# Fitting a minibinder to an actinomycete deaminase-reductase domain

A tryptophan in a proline-rich loop marks this site on a bacterial bifunctional deaminase-reductase C-terminal domain-containing protein from Actinomycetes. The binder is a three-helix protein of 75 residues. Every structure and binding effect described here is computed, not measured.

Target sequence: MRIRTYTFVTLDGFVSTPDGRPVQLLLPGFPGRTAYGLPEFLSTCEGVVMGRTTFLPALDAPDWPWTQPVFVLTSSALPDKAPADVQTASTAAELVQAMEAAGVTGDVHLIGGPSTIQAFHDIGTVDEVGLVLVPMIQGRGVRLTPSDIEPMSLTLQSTRTFPDGVIETFYRPQANGE

Starting binder: MTEREKKIARIQELLKQLQEAAKNNEEHRLYVDAVKFMVNINIPIIVKLGDDGLLDEAIAELERLLKMIEELNAQ

The predicted pose of the binder on its target:
């Protein structure tokens, strides 16, 4: 099982505006004109993981967006309208155990938000860091790492550029000094 | 109904039309699925947080996306 992210971020490290608008929504014509590498990335993932604050708005969508198993990091009960097969745990470690117990062996999309992604980083379970650099300097908002994090060295796996100035990168965390 | 409520109702109608248009495009499945994902994740956030101007932008974007998917279906 590999846990992977695909996160839009400004050049100065912000993932959203101060009022919570994701920075990819600041790109002209997104997602209708350019989906970048998102179609390919989504097609490789056999499960999805997200935090409560990412999950709750998705319940208001007119169609349930996932055919894969869904896992939510939360210590609170989900609303009754949540699909019955959505699984929860209060820690990232327990949620990893739930995914393994459910038979997830392939790639998992760790959608967000930034605190949830950081919770998985903190226990060393993020296997691939996908960063999509939006050509903006925002100066304020929600940081990619919203609280203190132990420094993490990354190895570049792949990168590509798009005509609008977006740069898509994939990194993997380096193994301990070895 | 308030003007805000009318805009939210229009957004909900456009989301239904997008869902219907998207389910008929197997040839462009990966792209259509990515569009559906981004819409279903981001539009509810805009509806929750947005003022009238941001709601108008969401309507325009959804109308553009619907037209684009309908054009892909016609290929």
């Amino acid at each position: 099982m590999r846990i992977r992210t695909y996160t839009f971020v400004t050049l100065d490290g912000f993932v959203s505006t101060p009022d919570g608008r994701p920075v990819q929504l600041l790109l002209p014509g997104f997602p209708g004109r350019t989906a970048y590498g998102l179609p390919e990335f989504l097609s490789t993932c056999e499960g999805v993981v997200m935090g409560r604050t990412t999950f709750l708005p998705a319940l208001d969508a007119p169609d349930w967006p996932w055919t894969q198993p869904v896992f939510v990091l939360t210590s609170s009960a989900l609303p009754d309208k949540a699909p019955a097969d959505v699984q929860t745990a209060s820690t990232a470690a327990e949620l990893v155990q739930a995914m393994e117990a459910a038979g997830v062996t392939g790639d998992v999309h760790l959608i967000g938000g930034p605190s949830t992604i950081q919770a998985f980083h903190d226990i060393g379970t993020v296997d691939e860091v996908g960063l999509v650099l939006v050509p903006m300097i925002q100066g304020r908002g929600v940081r990619l790492t919203p609280s203190d994090i132990e420094p993490m060295s990354l190895t570049l796996q792949s990168t590509r550029t798009f005509p609008d100035g977006v740069i898509e990168t994939f990194y993997r965390p380096q193994a301990n000094g070895e | 109904m308030t003007e805000r409520e009318k805009k939210i109702a229009r957004i909900q109608e456009l989301l239904k039309q997008l869902q219907e248009a998207a389910k008929n495009n197997e040839e462009h499945r990966l792209y259509v699925d990515a569009v559906k994902f981004m819409v279903n994740i981001n539009i509810p956030i805009i509806v929750k947080l947005g003022d009238d101007g941001l709601l108008d932008e969401a309507i325009a974007e959804l109308e553009r996306l619907l037209k684009m998917i309908e054009e892909l279906n016609a290929q």

Each step changes the best design so far and is compared with it.

## 1. Positions 34 and 36

Changing alanine 34 to glycine and lysine 36 to proline is predicted to diminish binding greatly. In the starting binder, Ala34 rests against target Leu38 and Pro39, and Lys36 forms a salt bridge with target Asp63. The variant has no reliable pose, perhaps because glycine and proline both destabilize the second helix.

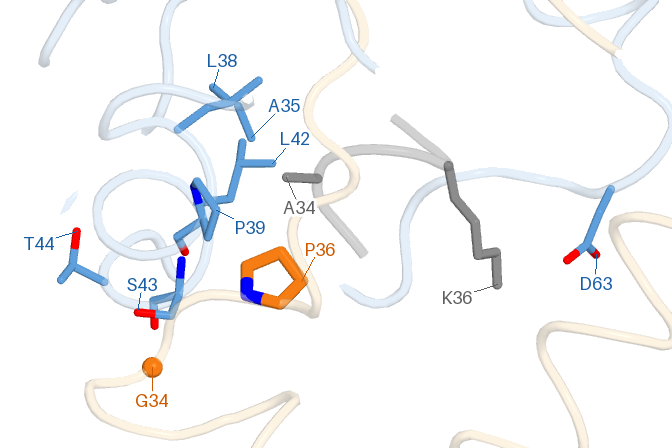
Alanine 34 to glycine and lysine 36 to proline, overlaid on the earlier pose near target Leu38, Pro39 and Asp63, with old side chains gray, new ones orange and target residues blue. Only one of the repeated predictions is pictured each time, with dashes for its possible hydrogen bonds; only those that persist from model to model count as bonds in the text.

## 2. Positions 36 and 41

With lysine 36 to glutamate and isoleucine 41 to threonine, computed binding goes down sharply. No dependable pose emerges. Glutamate would face target Asp63 with a like charge, and threonine offers target Trp66 less nonpolar surface than isoleucine does. Either could be responsible.

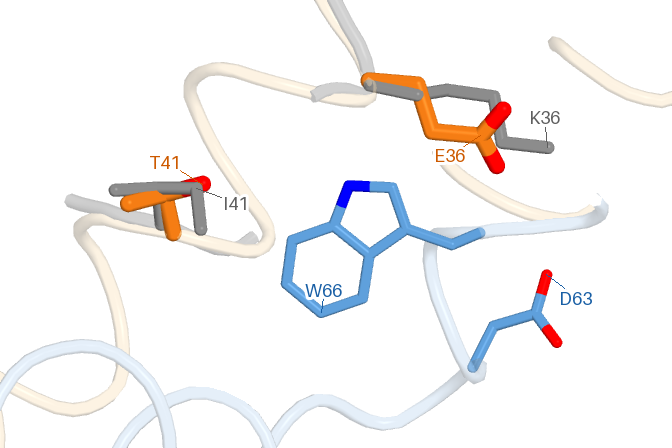
Lysine 36 to glutamate and isoleucine 41 to threonine, overlaid on the earlier pose beside target Asp63 and Trp66.

## 3. Positions 34 and 65

Alanine 34 to glutamine with leucine 65 to methionine ranks far worse. The binder's placement becomes uncertain. Glutamine may be too large for the space by target Leu38 and Pro39, though methionine also replaces a leucine that touches target Gly32.

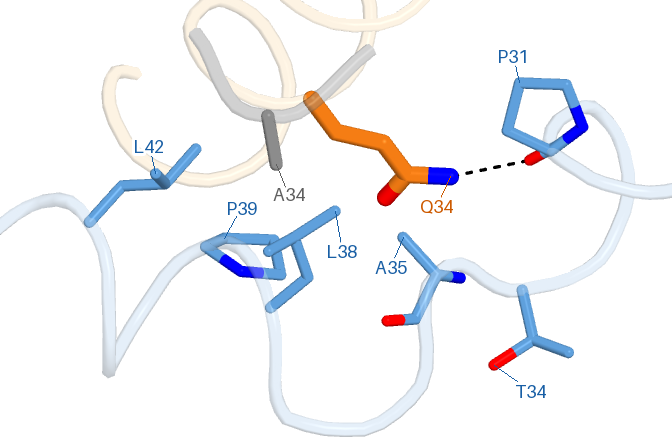
Alanine 34 to glutamine, near target Leu38 and Pro39.

## 4. Positions 15 and 42

After leucine 15 to alanine and asparagine 42 to leucine, the design is predicted to bind more weakly. The original side chains meet target Pro62 and Leu25, respectively. Alanine shortens the first and leucine makes the second nonpolar, but without a trustworthy pose the cause stays open.

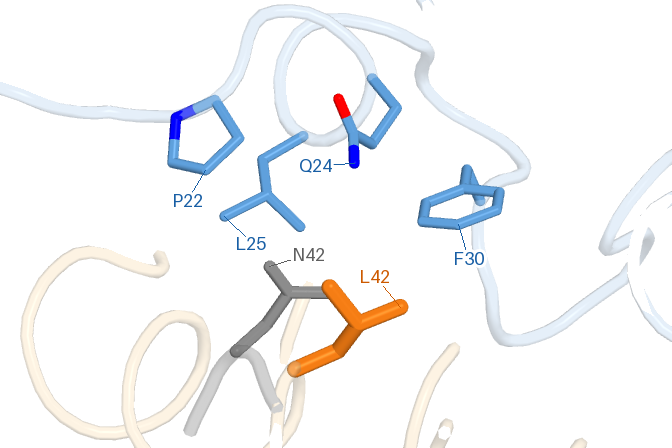
Asparagine 42 to leucine, near target Leu25 and Phe30.

## 5. Positions 38 and 65

With methionine 38 to glutamine and leucine 65 to valine, the design is predicted to bind much more tightly. Binder Met38 makes only nonpolar contacts, with target Phe30, Pro31 and Leu38. Glutamine stays against that leucine and hydrogen-bonds to target Thr34 and the Pro31 backbone. Binder Val65 only grazes target Gly32.

The first helix also shifts its contacts: binder Gln12 hydrogen-bonds to the target Pro62 backbone, while binder Leu15 and Gln19 lose their packing. Satisfying the loop's polar groups plausibly explains the gain, although neither change is tested alone. Both are carried forward.

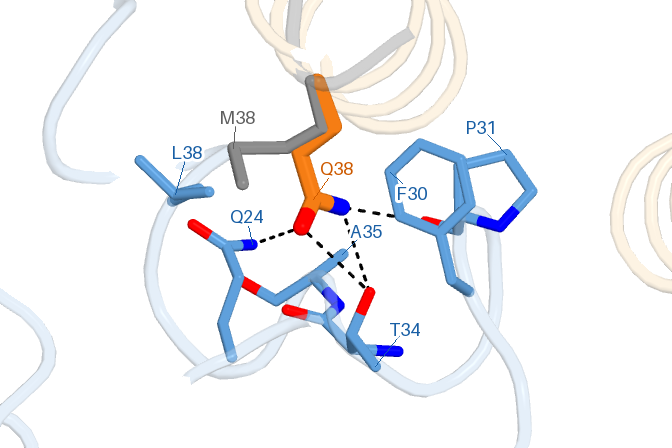
Methionine 38 to glutamine, among target Phe30, Pro31, Thr34 and Leu38.

## 6. Positions 12 and 39

Glutamine 12 to isoleucine with valine 39 to lysine is predicted to bind far worse. No convincing pose remains. Isoleucine's side chain cannot hydrogen-bond to the target Pro62 backbone, and lysine brings a charge to where valine lies against target Pro31.

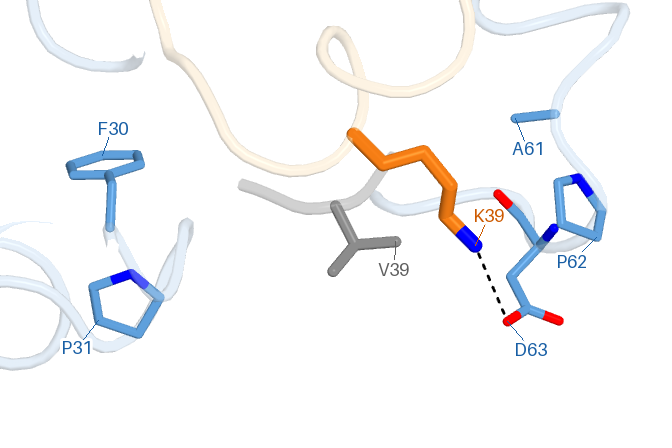
Valine 39 to lysine, near target Phe30 and Pro31.

## 7. Positions 11 and 46

Isoleucine 11 to tryptophan and isoleucine 46 to leucine leave computed binding about the same. Despite its size, the tryptophan only brushes target Pro62, which the isoleucine lies against. The new leucine keeps target Leu25 but loses Phe30. Neither change is kept.

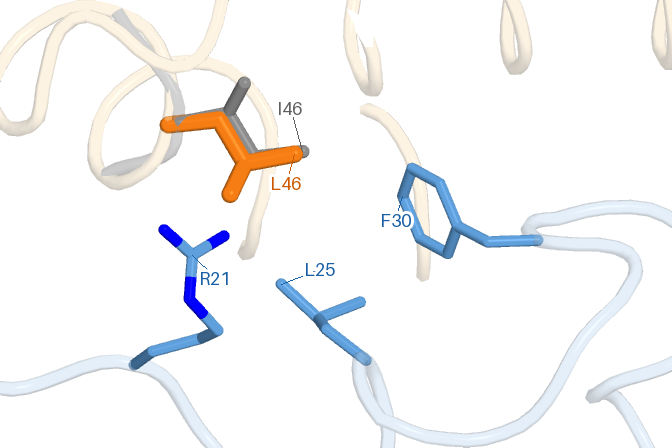
Isoleucine 46 to leucine, beside target Leu25 and Phe30.

## 8. Positions 30 and 62

Leucine 30 to histidine with leucine 62 to phenylalanine ranks about level. Histidine retains target Ser43 and adds Pro39, while phenylalanine takes over the contact with target Pro31. Binder Gln12 and Tyr31 lose their hydrogen bonds to the target backbone, perhaps offsetting the added packing. The best design so far stands.

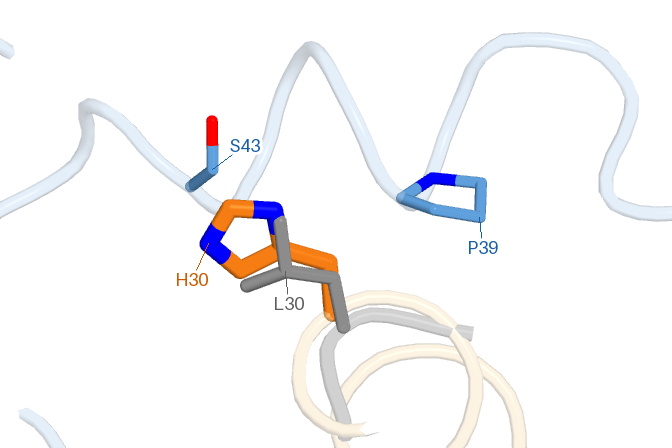
Leucine 30 to histidine, beside target Pro39 and Ser43.

## 9. Positions 34 and 58

When alanine 34 to tryptophan accompanies alanine 58 to tryptophan, computed binding falls steeply. Binder Trp34 spreads from target Leu38 and Pro39 onto Phe30, Pro31, Thr34 and Ala35. Binder Trp58 hydrogen-bonds to the backbone of target Phe30, the residue its alanine touches. Yet binder Gln12 and Gln38 lose their bonds to the target backbone, suggesting that the bulky rings disturb the fit.

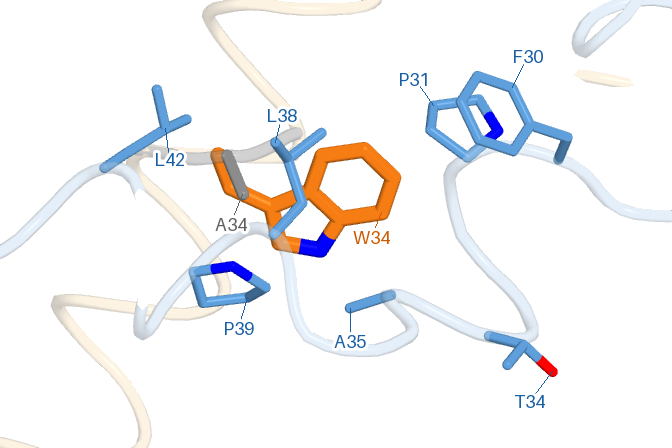
Alanine 34 to tryptophan, among target Pro31, Thr34, Leu38 and Pro39.

## 10. Positions 42 and 44

Asparagine 42 to glutamate with proline 44 to valine is predicted to bind much more weakly. Glutamate still meets target Leu25 and Phe30, and valine still meets target Pro57, Asp60 and Ala61, so the contacts explain little. Placing a charge against nonpolar residues may be costly, as may losing proline's influence on helix shape.

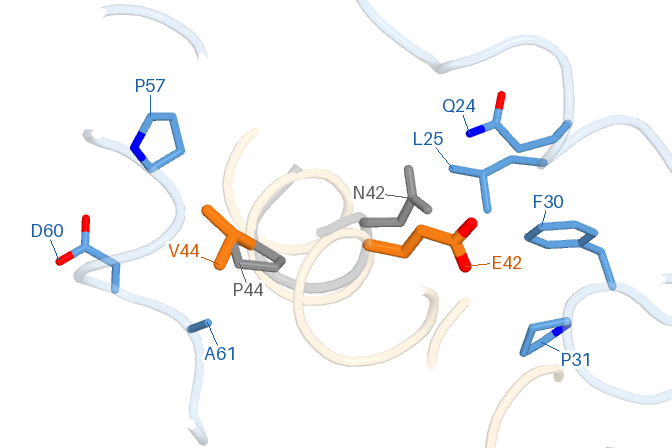
Asparagine 42 to glutamate and proline 44 to valine, near target Leu25, Phe30, Pro57 and Ala61.

## 11. Positions 49 and 51

For leucine 49 to isoleucine with aspartate 51 to lysine, predicted binding is essentially unchanged. Isoleucine stays on target Arg21 and trades Asp19 for Gly20. Lysine gives up the salt bridge to target Arg21, which therefore seems dispensable here. The pair is not retained.

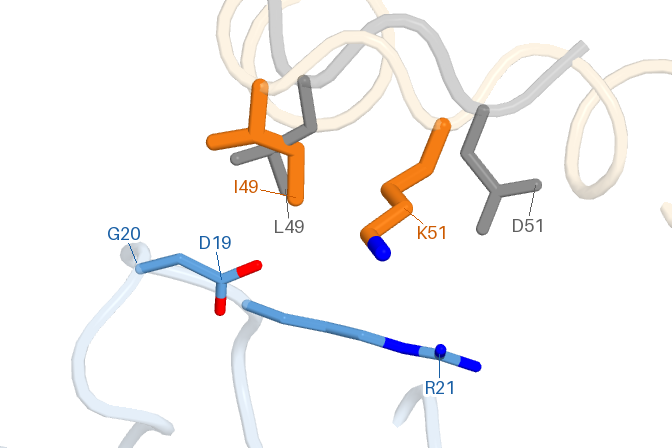
Leucine 49 to isoleucine and aspartate 51 to lysine, beside target Asp19, Gly20 and Arg21.

## 12. Positions 15 and 61

Leucine 15 to lysine with glutamate 61 to valine ranks much worse. Binder Glu61 lies along the target loop from Gly29 to Arg33, forming a salt bridge and a backbone hydrogen bond with the arginine. Valine makes neither and scarcely reaches target Phe30. Position 15 loses only a marginal touch on target Pro62, so the glutamate is the likelier loss.

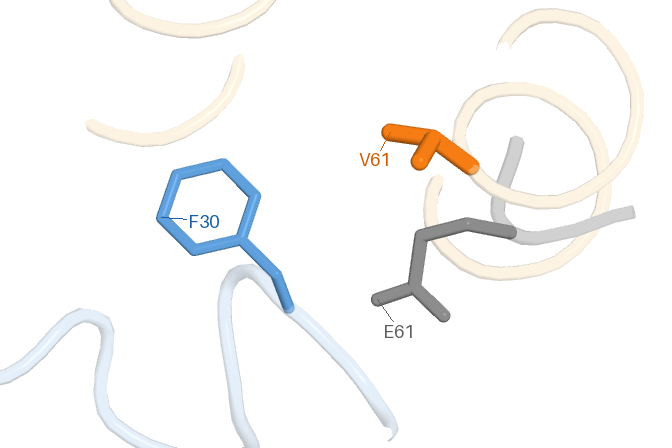
Glutamate 61 to valine, near target Phe30, with the earlier binder overlaid on the new pose.

## 13. Positions 44 and 61

Proline 44 to alanine and glutamate 61 to phenylalanine are together predicted to diminish binding severely. Alanine keeps target Pro57 and Ala61 but loses Asp60. Phenylalanine lies against target Phe30 and Arg33, apparently a poor substitute for glutamate's polar bonds. Binder Lys36 also loses its salt bridge to target Asp63.

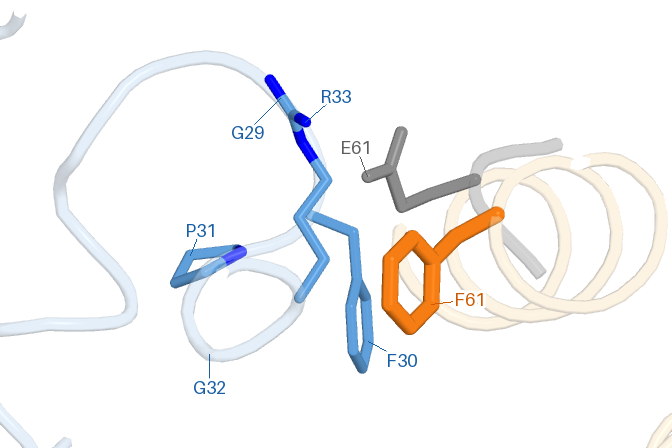
Glutamate 61 to phenylalanine, beside target Phe30 and Arg33.

## 14. Positions 34 and 44

With alanine 34 to tryptophan and proline 44 to histidine, the design is predicted to bind far worse. Tryptophan again spreads over the target's Pro31 loop, this time losing Leu38. Of proline's target partners, histidine keeps only Pro57. Both positions may need compact side chains.

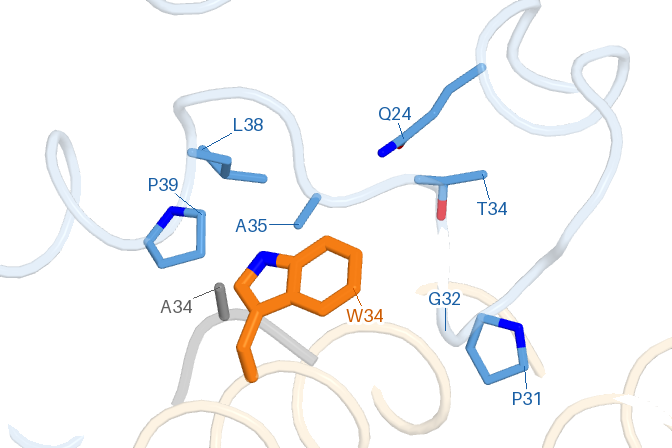
Alanine 34 to tryptophan, near target Pro31, Gly32, Thr34 and Pro39.

## 15. Positions 35 and 49

Computed binding drops heavily after valine 35 to isoleucine and leucine 49 to tyrosine. Isoleucine preserves the contact with target Pro31. Tyrosine leaves target Asp19 and Arg21 and only skims Thr53 and Pro57. Binder Gln12 and Gln38 lose their bonds to the target backbone, so the added bulk may displace the binder.

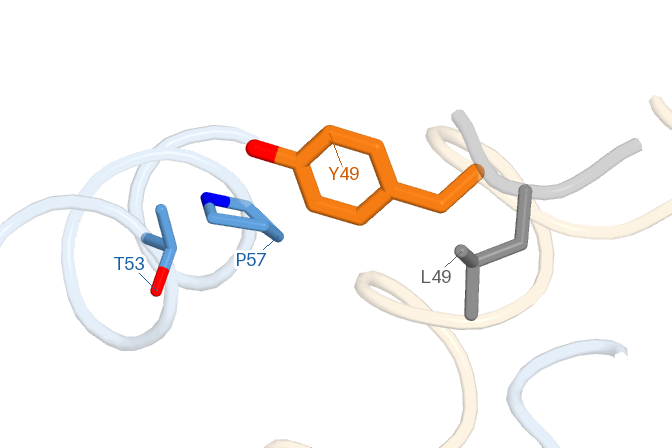
Leucine 49 to tyrosine, near target Thr53 and Pro57, with the earlier binder overlaid on the new pose.

## 16. Positions 37 and 62

Phenylalanine 37 to leucine with leucine 62 to glycine ranks about the same. The new leucine holds target Leu42 and Trp66 and adds Pro65, but no longer reaches His109 or Ile111. Glycine lets go of target Pro31. A new hydrogen bond from binder Glu57 to the target Gly29 backbone may partly compensate. Neither change is adopted.

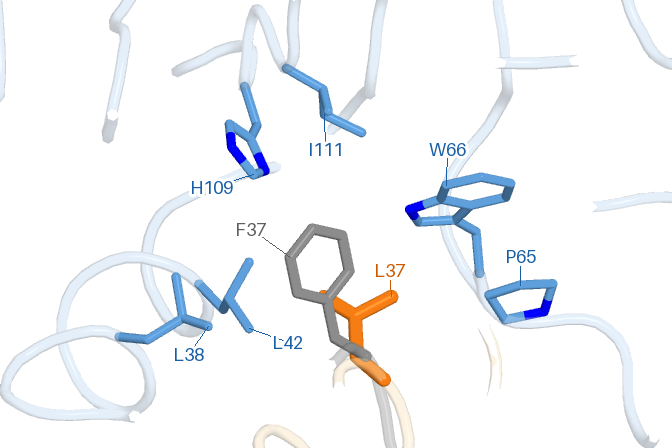
Phenylalanine 37 to leucine, among target Leu42, Trp66, His109 and Ile111.

## 17. Positions 7 and 68

Lysine 7 to arginine with methionine 68 to glutamate is predicted to boost binding. Neither position has lasting contact with the target, before or after. Binder Gln38 gains packing against target Pro31, but the contacts do not really explain the improvement. Both changes are carried forward.

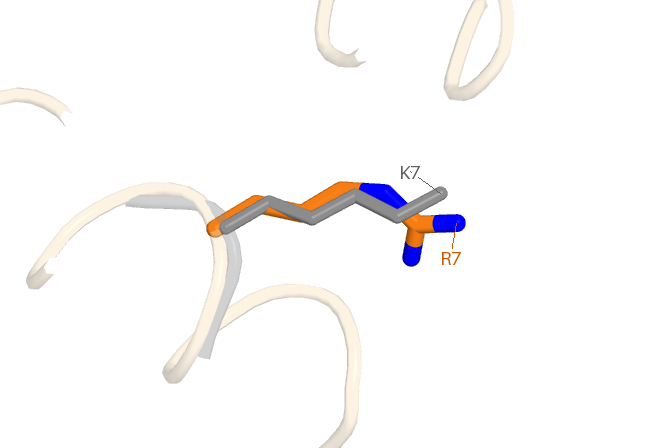
Lysine 7 to arginine, with no target residue near enough to be drawn.

## 18. Positions 37 and 61

Phenylalanine 37 to leucine with glutamate 61 to alanine is predicted to bind worse. Leucine keeps only target Leu42 and Trp66. Alanine touches target Gly32 and Arg33 but forms neither of glutamate's polar bonds. Since the same leucine is tolerated in step 16, the missing glutamate is the likelier cause, although the backgrounds differ.

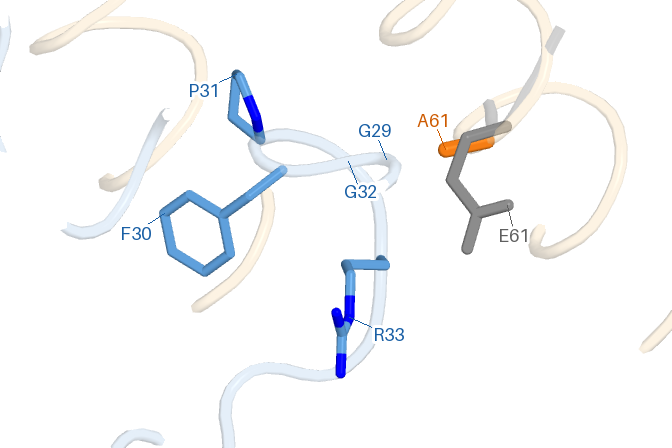
Glutamate 61 to alanine, beside target Gly32 and Arg33.

## The resulting design

The best design overall comes from step 17 and carries Arg7, Gln38, Val65 and Glu68. It ranks far better than the starting binder, and its interface is predicted with confidence.

Final binder: MTEREKRIARIQELLKQLQEAAKNNEEHRLYVDAVKFQVNINIPIIVKLGDDGLLDEAIAELERVLKEIEELNAQ

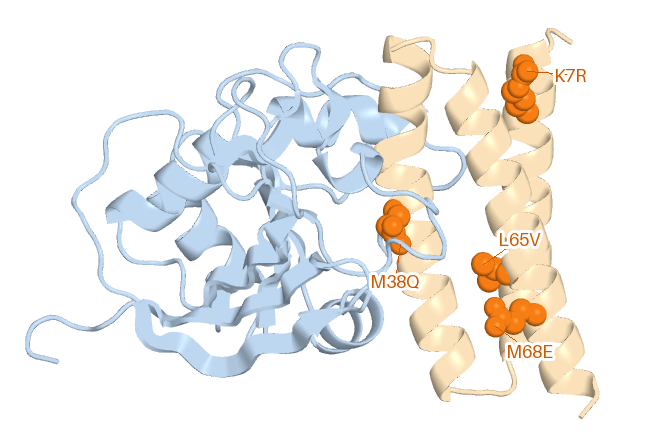
The whole final complex, with the target pale blue, the binder pale orange and the side chains that differ from the start as orange spheres.

## What this target wants

The predictions favor a second helix that lays nonpolar side chains across the site: binder Phe37 and Ile41 at target Trp66, Val35 and Val39 at target Pro31, and Ile46 at target Leu25. Leucine appears able to serve at 37 and 46.

They also favor polar partners for the target's loops. Binder Gln38 hydrogen-bonds to target Gln24, Thr34 and the Pro31 backbone, and binder Glu61 pairs with target Arg33. Binder Gln12, Tyr31 and Asn40 add further hydrogen bonds to the target backbone.

Because changes come in pairs, single-position advice is an inference. In the binder, the predictions favor keeping small Ala34, neutral Asn42, Pro44 and acidic Glu61, as every variant replacing them ranks worse. They argue against proline or an acid at 36, a charge at 39, and large rings at 34, 49 or 58. Positions 30, 51 and 62 look more forgiving.